# A helical minibinder against 2-C-methyl-D-erythritol 2,4-cyclodiphosphate synthase

The surface covered by this binder consisted of β-strands and neighbouring loops, with a stretch of helix alongside, and it mixed nonpolar side chains with acidic ones. It belonged to bacterial 2-C-methyl-D-erythritol 2,4-cyclodiphosphate synthase, an enzyme of isoprenoid precursor synthesis. All structures and outcomes were computed, and none was confirmed by experiment.

Target sequence: MNIRVGEGWDTHALVEGRPLMLGGVQIPHDKGLLGHSDADVLLHAITDALLGAAGLGDIGQHFPDTDATYKGANSVVLLKKAYDHVKQLGWHLGNVDCTIVAQAPKLSPHRSDIRSSIAKALGVPESHVNVKAKTAEKMGPVGEGLSMEARAVVLIHKS

Starting binder, 91 residues: NLLNGGSPEDRARLRALYAERDVPKEKLYAVMSQIRATMRALMAAGGNSPADKRRLQQLLQRLRELLAEHHKVMKKIRPVEKRIRAAMAAQ

This is the structural model for those sequences.
Amino acid sequence: MNIRVGEGWDTHALVEGRPLMLGGVQIPHDKGLLGHSDADVLLHAITDALLGAAGLGDIGQHFPDTDATYKGANSVVLLKKAYDHVKQLGWHLGNVDCTIVAQAPKLSPHRSDIRSSIAKALGVPESHVNVKAKTAEKMGPVGEGLSMEARAVVLIHKS
Amino acid sequence: NLLNGGSPEDRARLRALYAERDVPKEKLYAVMSQIRATMRALMAAGGNSPADKRRLQQLLQRLRELLAEHHKVMKKIRPVEKRIRAAMAAQ
């Protein structure tokens, strides 16, 4: 049996005037994440983890901020492109465990929608995706409400 | 950036409102670029020496200042954008 594990993480500043996209779901809030793409920090962490598990490097190597091709890109599209590369090597996603670290807004009402959106994007059952939310206990840039962070761990396998 | 079918006076009003918005909007993009650069530096920061901790604190303070400036610029932009939307709705 051939299995591999990957981990990923990402962080983005929170600014006024942008929509908040997490896991492909728009979350009601007065601030959103700043980046070259739609800055979906959770999908970026999962993308990073998939590439890592397959030994393909990291998200920045595949989707650099300096490449105009990806300016304004939907992070779901980036995730799918990364997973297509992983599948081309013969790997399939087993499960995803991920965490959003954010002081606000409260994310518990949205975790089911986020989980469903990620599972749909990856073509796996919802039972294979787990989404956790934590605060930074008022500490650091996340705890001060200046940014959000996300982390992800994935398992991939060859059947 | 003019509405379809508007009178010459309506189009001139909208052009003036867009001109009023565009100056602070350029400032906003400059601040956003600096926020992104500061976040990249925060991601790269590490270590436990007193100098490493001072650098992390300096980057965090820089981020606070940039987000305060972002807020300040947004306070100038939002009323103008509200007037643009009202002018567009009134046709």

At the outset, the binder's first helix laid M32, I35 and R36 against target L34, while M39 and M43 lay along the strand containing target W9 to A13. On the second helix, L60 met target P141, L63 and L67 covered target L146, and R64 paired with target E144. Further along, H70, H71, M74 and R78 gathered around target E16. Each round modified the working design, the best found up to that point. Residues belong to the binder unless marked as the target's.

## Round 1: H70R

H70R gave a poorer predicted binder and was dropped. H70, on the second helix, had rested against target V15 and E16. Arginine might seem a natural partner for that glutamate, but the variant could not be placed reliably, leaving no new contacts to interpret.

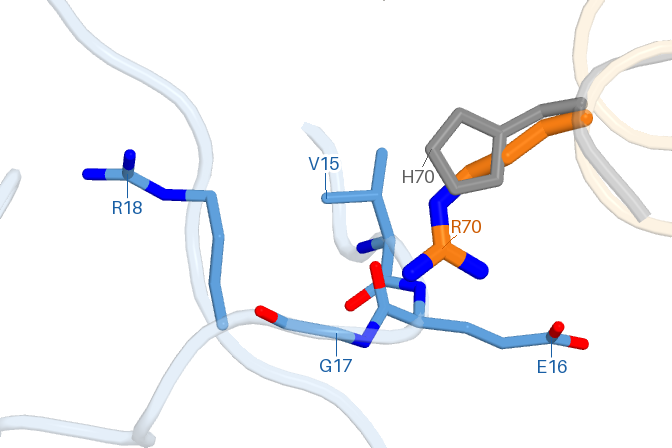
H70R is overlaid on the earlier pose near target V15 to R18, with the old side chain gray, the new one orange and target residues blue. Each close-up shows one of several predicted models, with close polar atoms joined by dashes; the text counts only contacts that most of the models share.

## Round 2: K25D

K25D produced a better predicted binder and was carried forward. K25, on the first helix, had made no lasting contact, whereas D25 lay against target L34. The binder also shifted: L28 took over at target L34 from M32, I35 and R36, and Y29 reached target G35 and H36. The gain may have owed more to this new seating than to the aspartate's own contact.

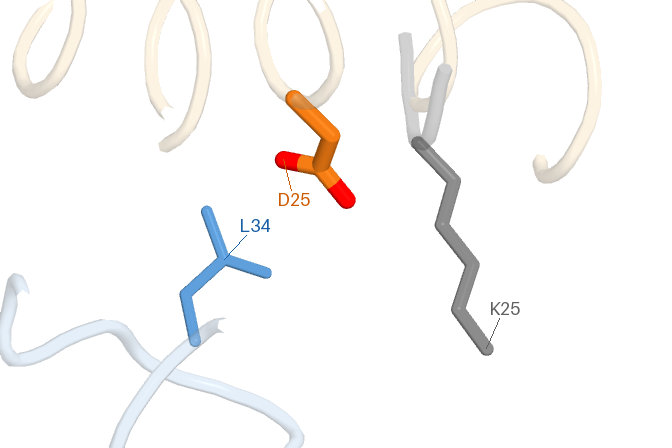
K25D is shown beside target L34, with the old binder laid onto the new pose.

## Round 3: H70R

Tried again alongside D25, H70R made a far poorer predicted binder and was rejected. The histidine had touched target V15 and hydrogen-bonded to the backbone of target E16. Arginine again left the pose uncertain, suggesting that the compact ring offered a fit that a long, charged chain could not reproduce.

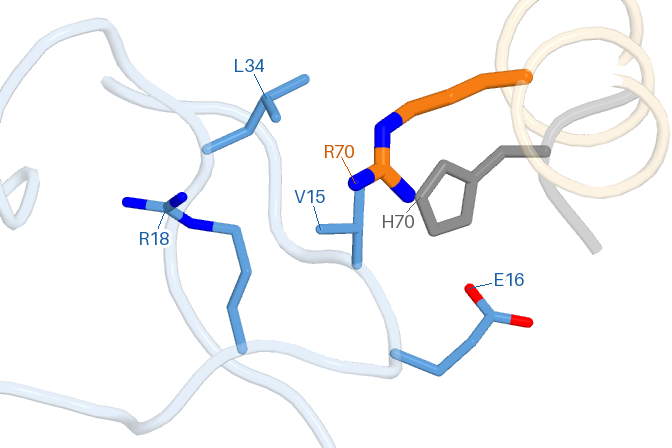
H70R is shown with target V15, E16, R18 and L34.

## Round 4: Y29I

With Y29I the protein became a far better predicted binder, and the mutation was kept. Tyrosine had contacted target G35, H36 and D65. Isoleucine retained these and added target L34 and T66, while nearby E26 gained packing and a hydrogen bond with target H36. H71 lost its packing against target E16. The smaller, branched side chain probably let the first helix settle more closely against these loops.

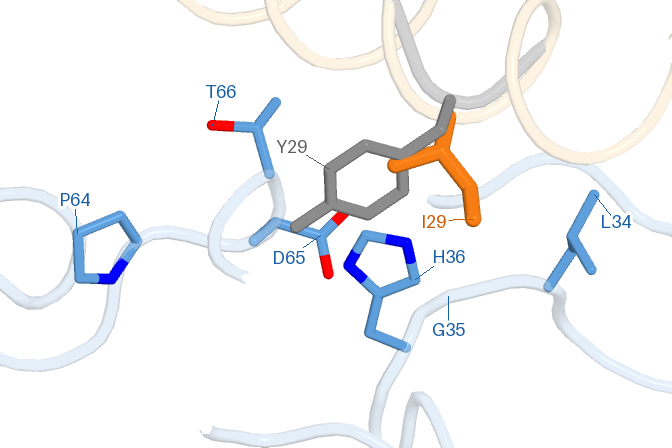
Y29I appears among target L34 to H36 and P64 to T66.

## Round 5: L60A

L60A yielded a much poorer predicted binder, so leucine stayed. Alanine still touched target P141 from the second helix, but the pose moved. D25 and E26 lost their hold on target L34 and H36, and M32 and I35 returned to target L34. Bulk at position 60 seemed to support the seating of the whole binder.

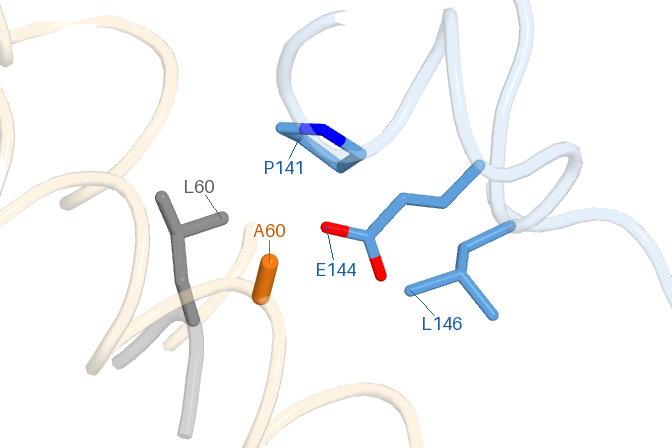
L60A is shown with target P141, E144 and L146.

## Round 6: M32V

M32V left predicted binding about the same and was not adopted. Methionine had stretched from the first helix across target T11, H12 and A13. Valine kept target T11 and A13, while R36 exchanged packing on target T11 for a hydrogen bond to target H12. This strand apparently tolerated a smaller nonpolar partner.

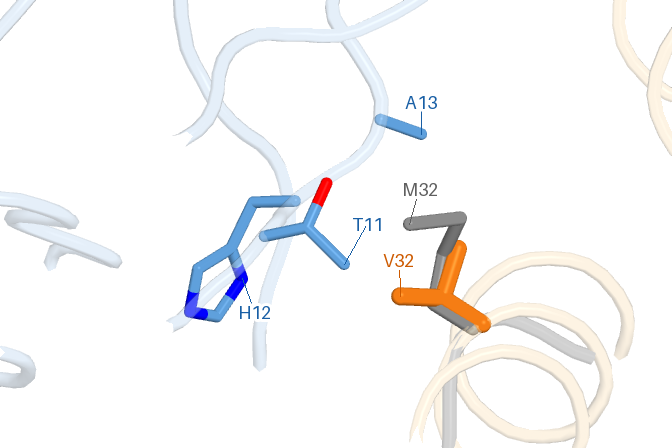
M32V is shown beside target T11, H12 and A13.

## Round 7: M43W/L60Y

M43W/L60Y was a better predicted binder and became the working design. On the first helix, M43 had only grazed target W9 and R151, whereas tryptophan packed against both. Y60 covered target P141, as leucine had. The gain came despite the loss of I29's contact with target T66 and of two salt bridges, R36 to target D65 and R40 to target D48. Aromatic rings generally pack well against tryptophan, arginine and proline, so this round alone could not assign the credit.

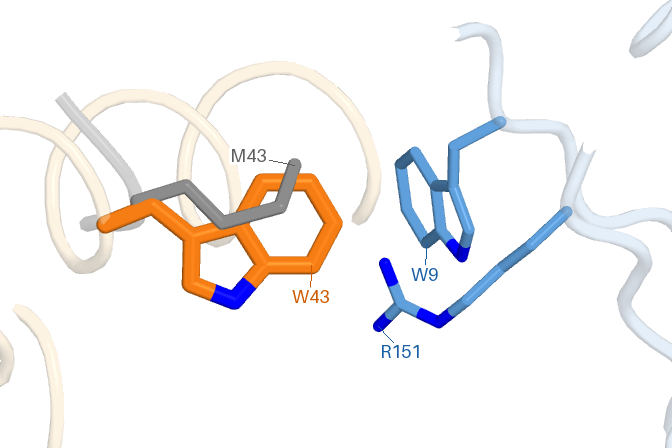
M43W is shown with target W9 and R151.

## Round 8: D25P/L67K

D25P/L67K resulted in a far poorer predicted binder and was discarded. Proline preserved the contact with target L34. On the second helix, lysine retained leucine's contact with target L146, touched target L14 and hydrogen-bonded to the backbones of target L14 and G145. However, it also brought its charge close to the binder's own K31. Repulsion, partial burial of that charge or proline's constraint on the backbone could each have outweighed the added bonds.

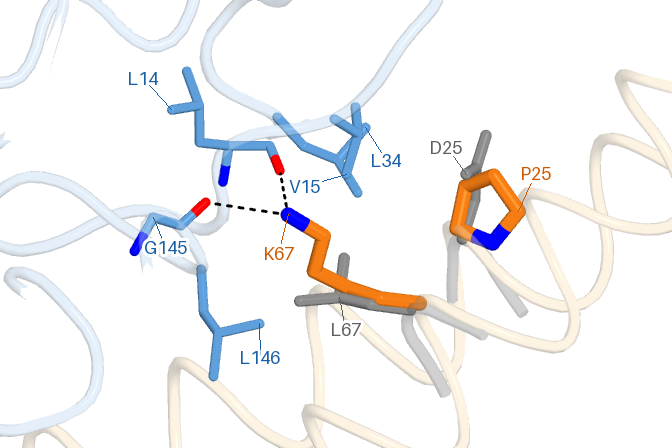
D25P/L67K is shown with target L14, V15, L34, G145 and L146.

## Round 9: I29T/M32H

I29T/M32H made the design a poorer predicted binder, and neither mutation was retained. Where isoleucine had packed against target L34, G35 and H36, threonine made only glancing contact, and E26 lost its hydrogen bond to target H36. H32 kept methionine's strand contacts and added a hydrogen bond to the backbone of target A13. Looser packing at position 29 was a plausible cause, although the two mutations were not separated.

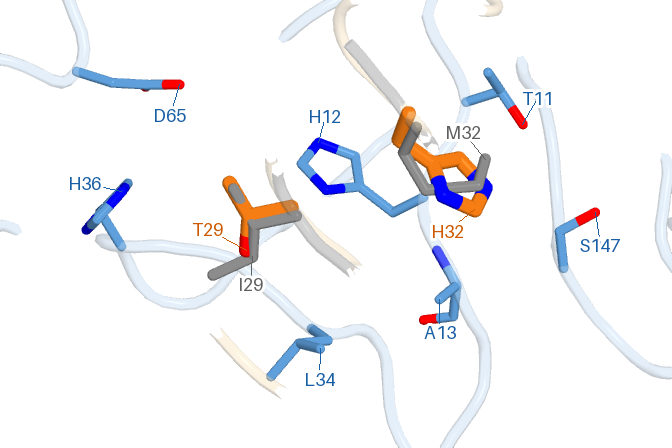
I29T/M32H appears with target residues including T11 to A13, L34, H36 and D65.

## Round 10: W43M/Y60M

W43M/Y60M proved a poorer predicted binder, and both aromatic residues stayed. M43 lost target W9 and only brushed target R151, while M60 kept target P141 and added target G140. R36 and R40 regained their salt bridges, which evidently did not make up for the removal of one or both rings.

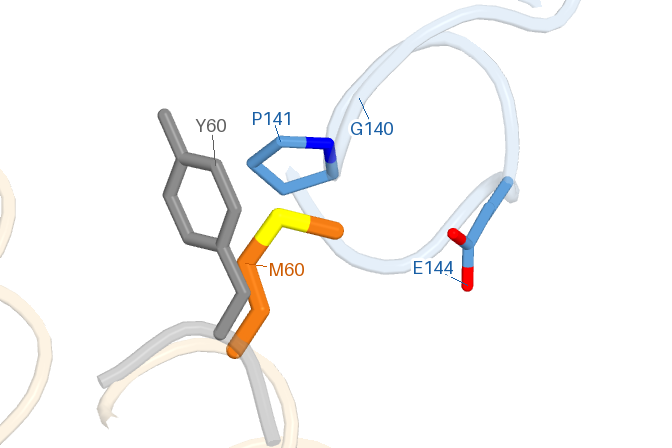
Y60M is shown with target G140, P141 and E144.

## Round 11: M39Y/L67F

M39Y/L67F gave a poorer predicted binder and was set aside. Y39 lay against target W9, as methionine had, and F67 extended beyond target L146 to target A13, L14 and V15. Meanwhile, W43 lost its packing on target W9 and R151, and H71 lost its hydrogen bond to target E16. The larger side chains may have made room for themselves at their neighbours' expense.

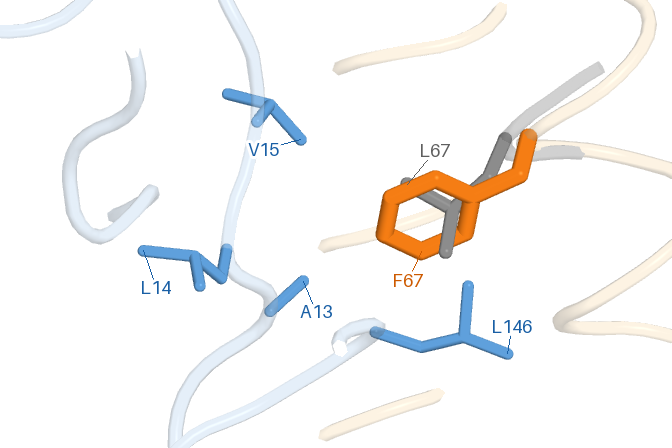
L67F appears beside target A13, L14, V15 and L146.

## Round 12: D25E

D25E led to a far poorer predicted binder, so aspartate remained. D25 had rested on target L34, but with glutamate no dependable pose emerged. Since the charge was unchanged, side-chain length or local geometry probably mattered, though the contacts did not explain so large an effect.

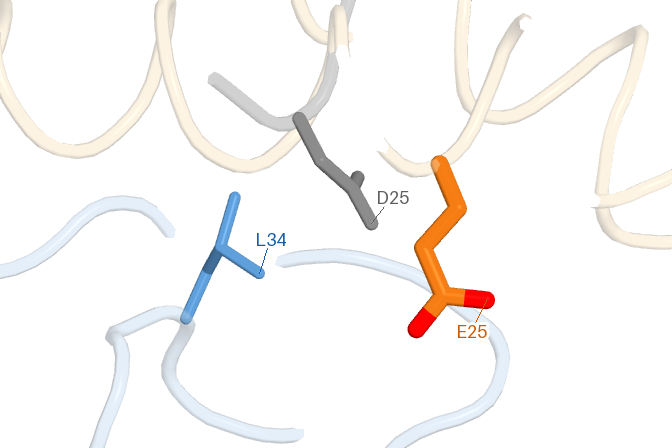
D25E is shown near target L34, with the variant laid onto the earlier pose.

## Round 13: W43M

W43M alone made neither a better nor a poorer predicted binder, and the working design kept tryptophan. Methionine gave up the packing against target W9 and R151, while R36 regained its salt bridge to target D65. This pointed to Y60 as the main source of the gain in round 7, and to its replacement as the main cost in round 10. Its flat ring may have suited target P141 better than an aliphatic chain did.

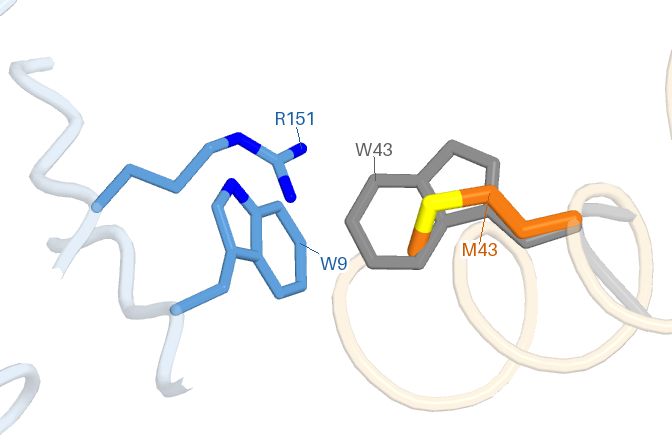
W43M is shown with target W9 and R151.

## Round 14: R40K

R40K produced a comparable predicted binder and was not carried forward. R40, on the first helix, had no persistent partner in the working design. Lysine formed a salt bridge with target D58, and R36 paired with target D65. These pairs may have repaid little more than the cost of drawing their charges out of water.

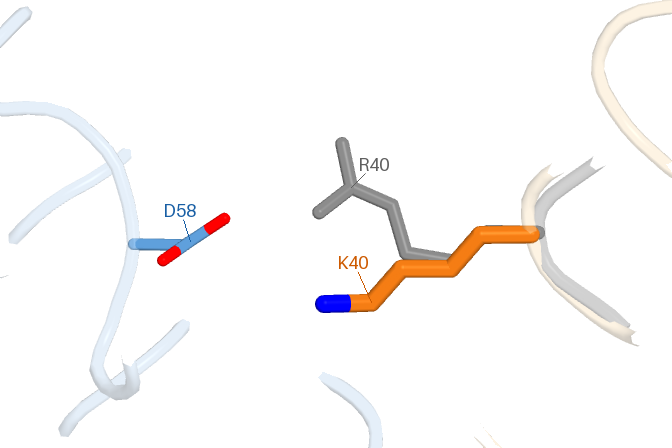
R40K appears beside target D58.

## Round 15: R40M

After R40M, predicted binding was essentially unchanged, and arginine stayed. Replacing the unpartnered arginine brought a faint contact with target W9, while W43 lost its packing on target R151. Position 40 therefore seemed not to need a positive charge.

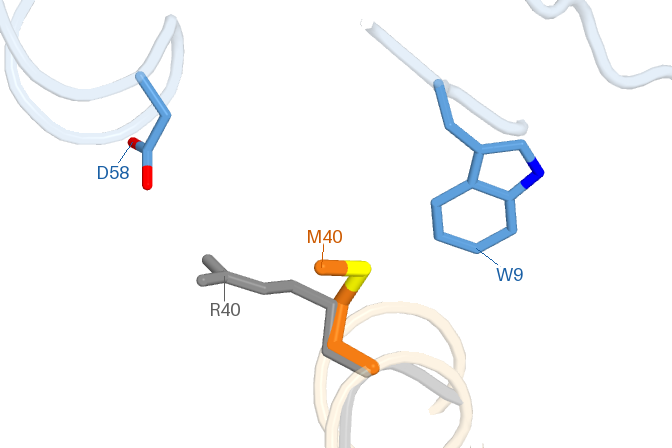
R40M is shown with target W9 and D58.

## Round 16: D25I/M74N

D25I/M74N was a poorer predicted binder and was not kept. Isoleucine still touched target L34. On the second helix, asparagine replaced methionine's packing against target E16 with a hydrogen bond. R40 also gained bonds to target D48 and the backbone of target W9. The cost could have come from losing the aspartate, the methionine's nonpolar surface, or both.

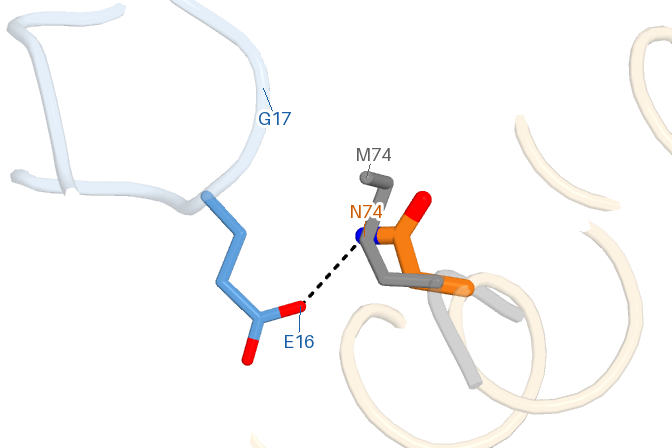
M74N is shown beside target E16 and G17.

## The resulting design and the target's preferences

The best design was that of round 7, carrying K25D/Y29I/M43W/L60Y. It was a far better predicted binder than the starting protein, and its interface was modelled with confidence.

Final sequence: NLLNGGSPEDRARLRALYAERDVPDEKLIAVMSQIRATMRALWAAGGNSPADKRRLQQLYQRLRELLAEHHKVMKKIRPVEKRIRAAMAAQ

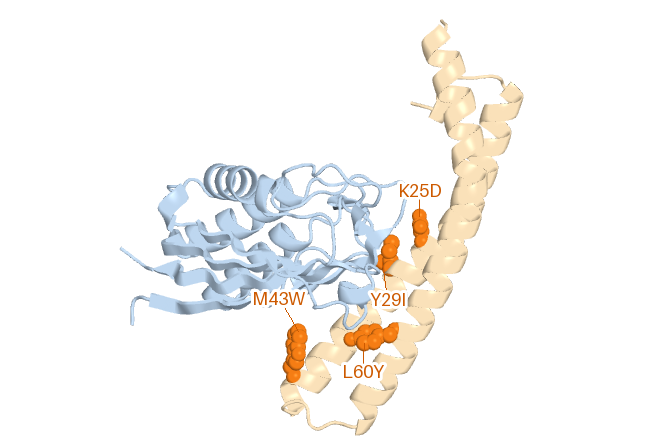
The final complex is shown with the target pale blue, the binder pale orange and the side chains that differ from the start as orange spheres.

On the first helix, the predictions favored a close fit to target L34, G35 and H36, with aspartate at 25 and isoleucine at 29, supported by E26 and L28. Along the target strand, position 32 accepted methionine or valine, and R36 and M39 supplied further contacts. Positions 40 and 43 tolerated the single substitutions tried.

On the second helix, they favored a large side chain at 60 against target P141, with tyrosine the best of those tried, and histidine at 70 beside target V15. L63 and L67 covered target L146, R64 paired with target E144, and H71, M74 and R78 surrounded target E16, although none of these six was varied alone.

The predictions argued against alanine at 60, arginine at 70 and glutamate at 25. Less certainly, because the mutations came in pairs, they disfavored threonine at 29, lysine at 67 and added bulk at 39 and 67. Extra salt bridges and hydrogen bonds were no guarantee of better predicted binding, which seemed to depend more on side chains shaped to keep both helices seated.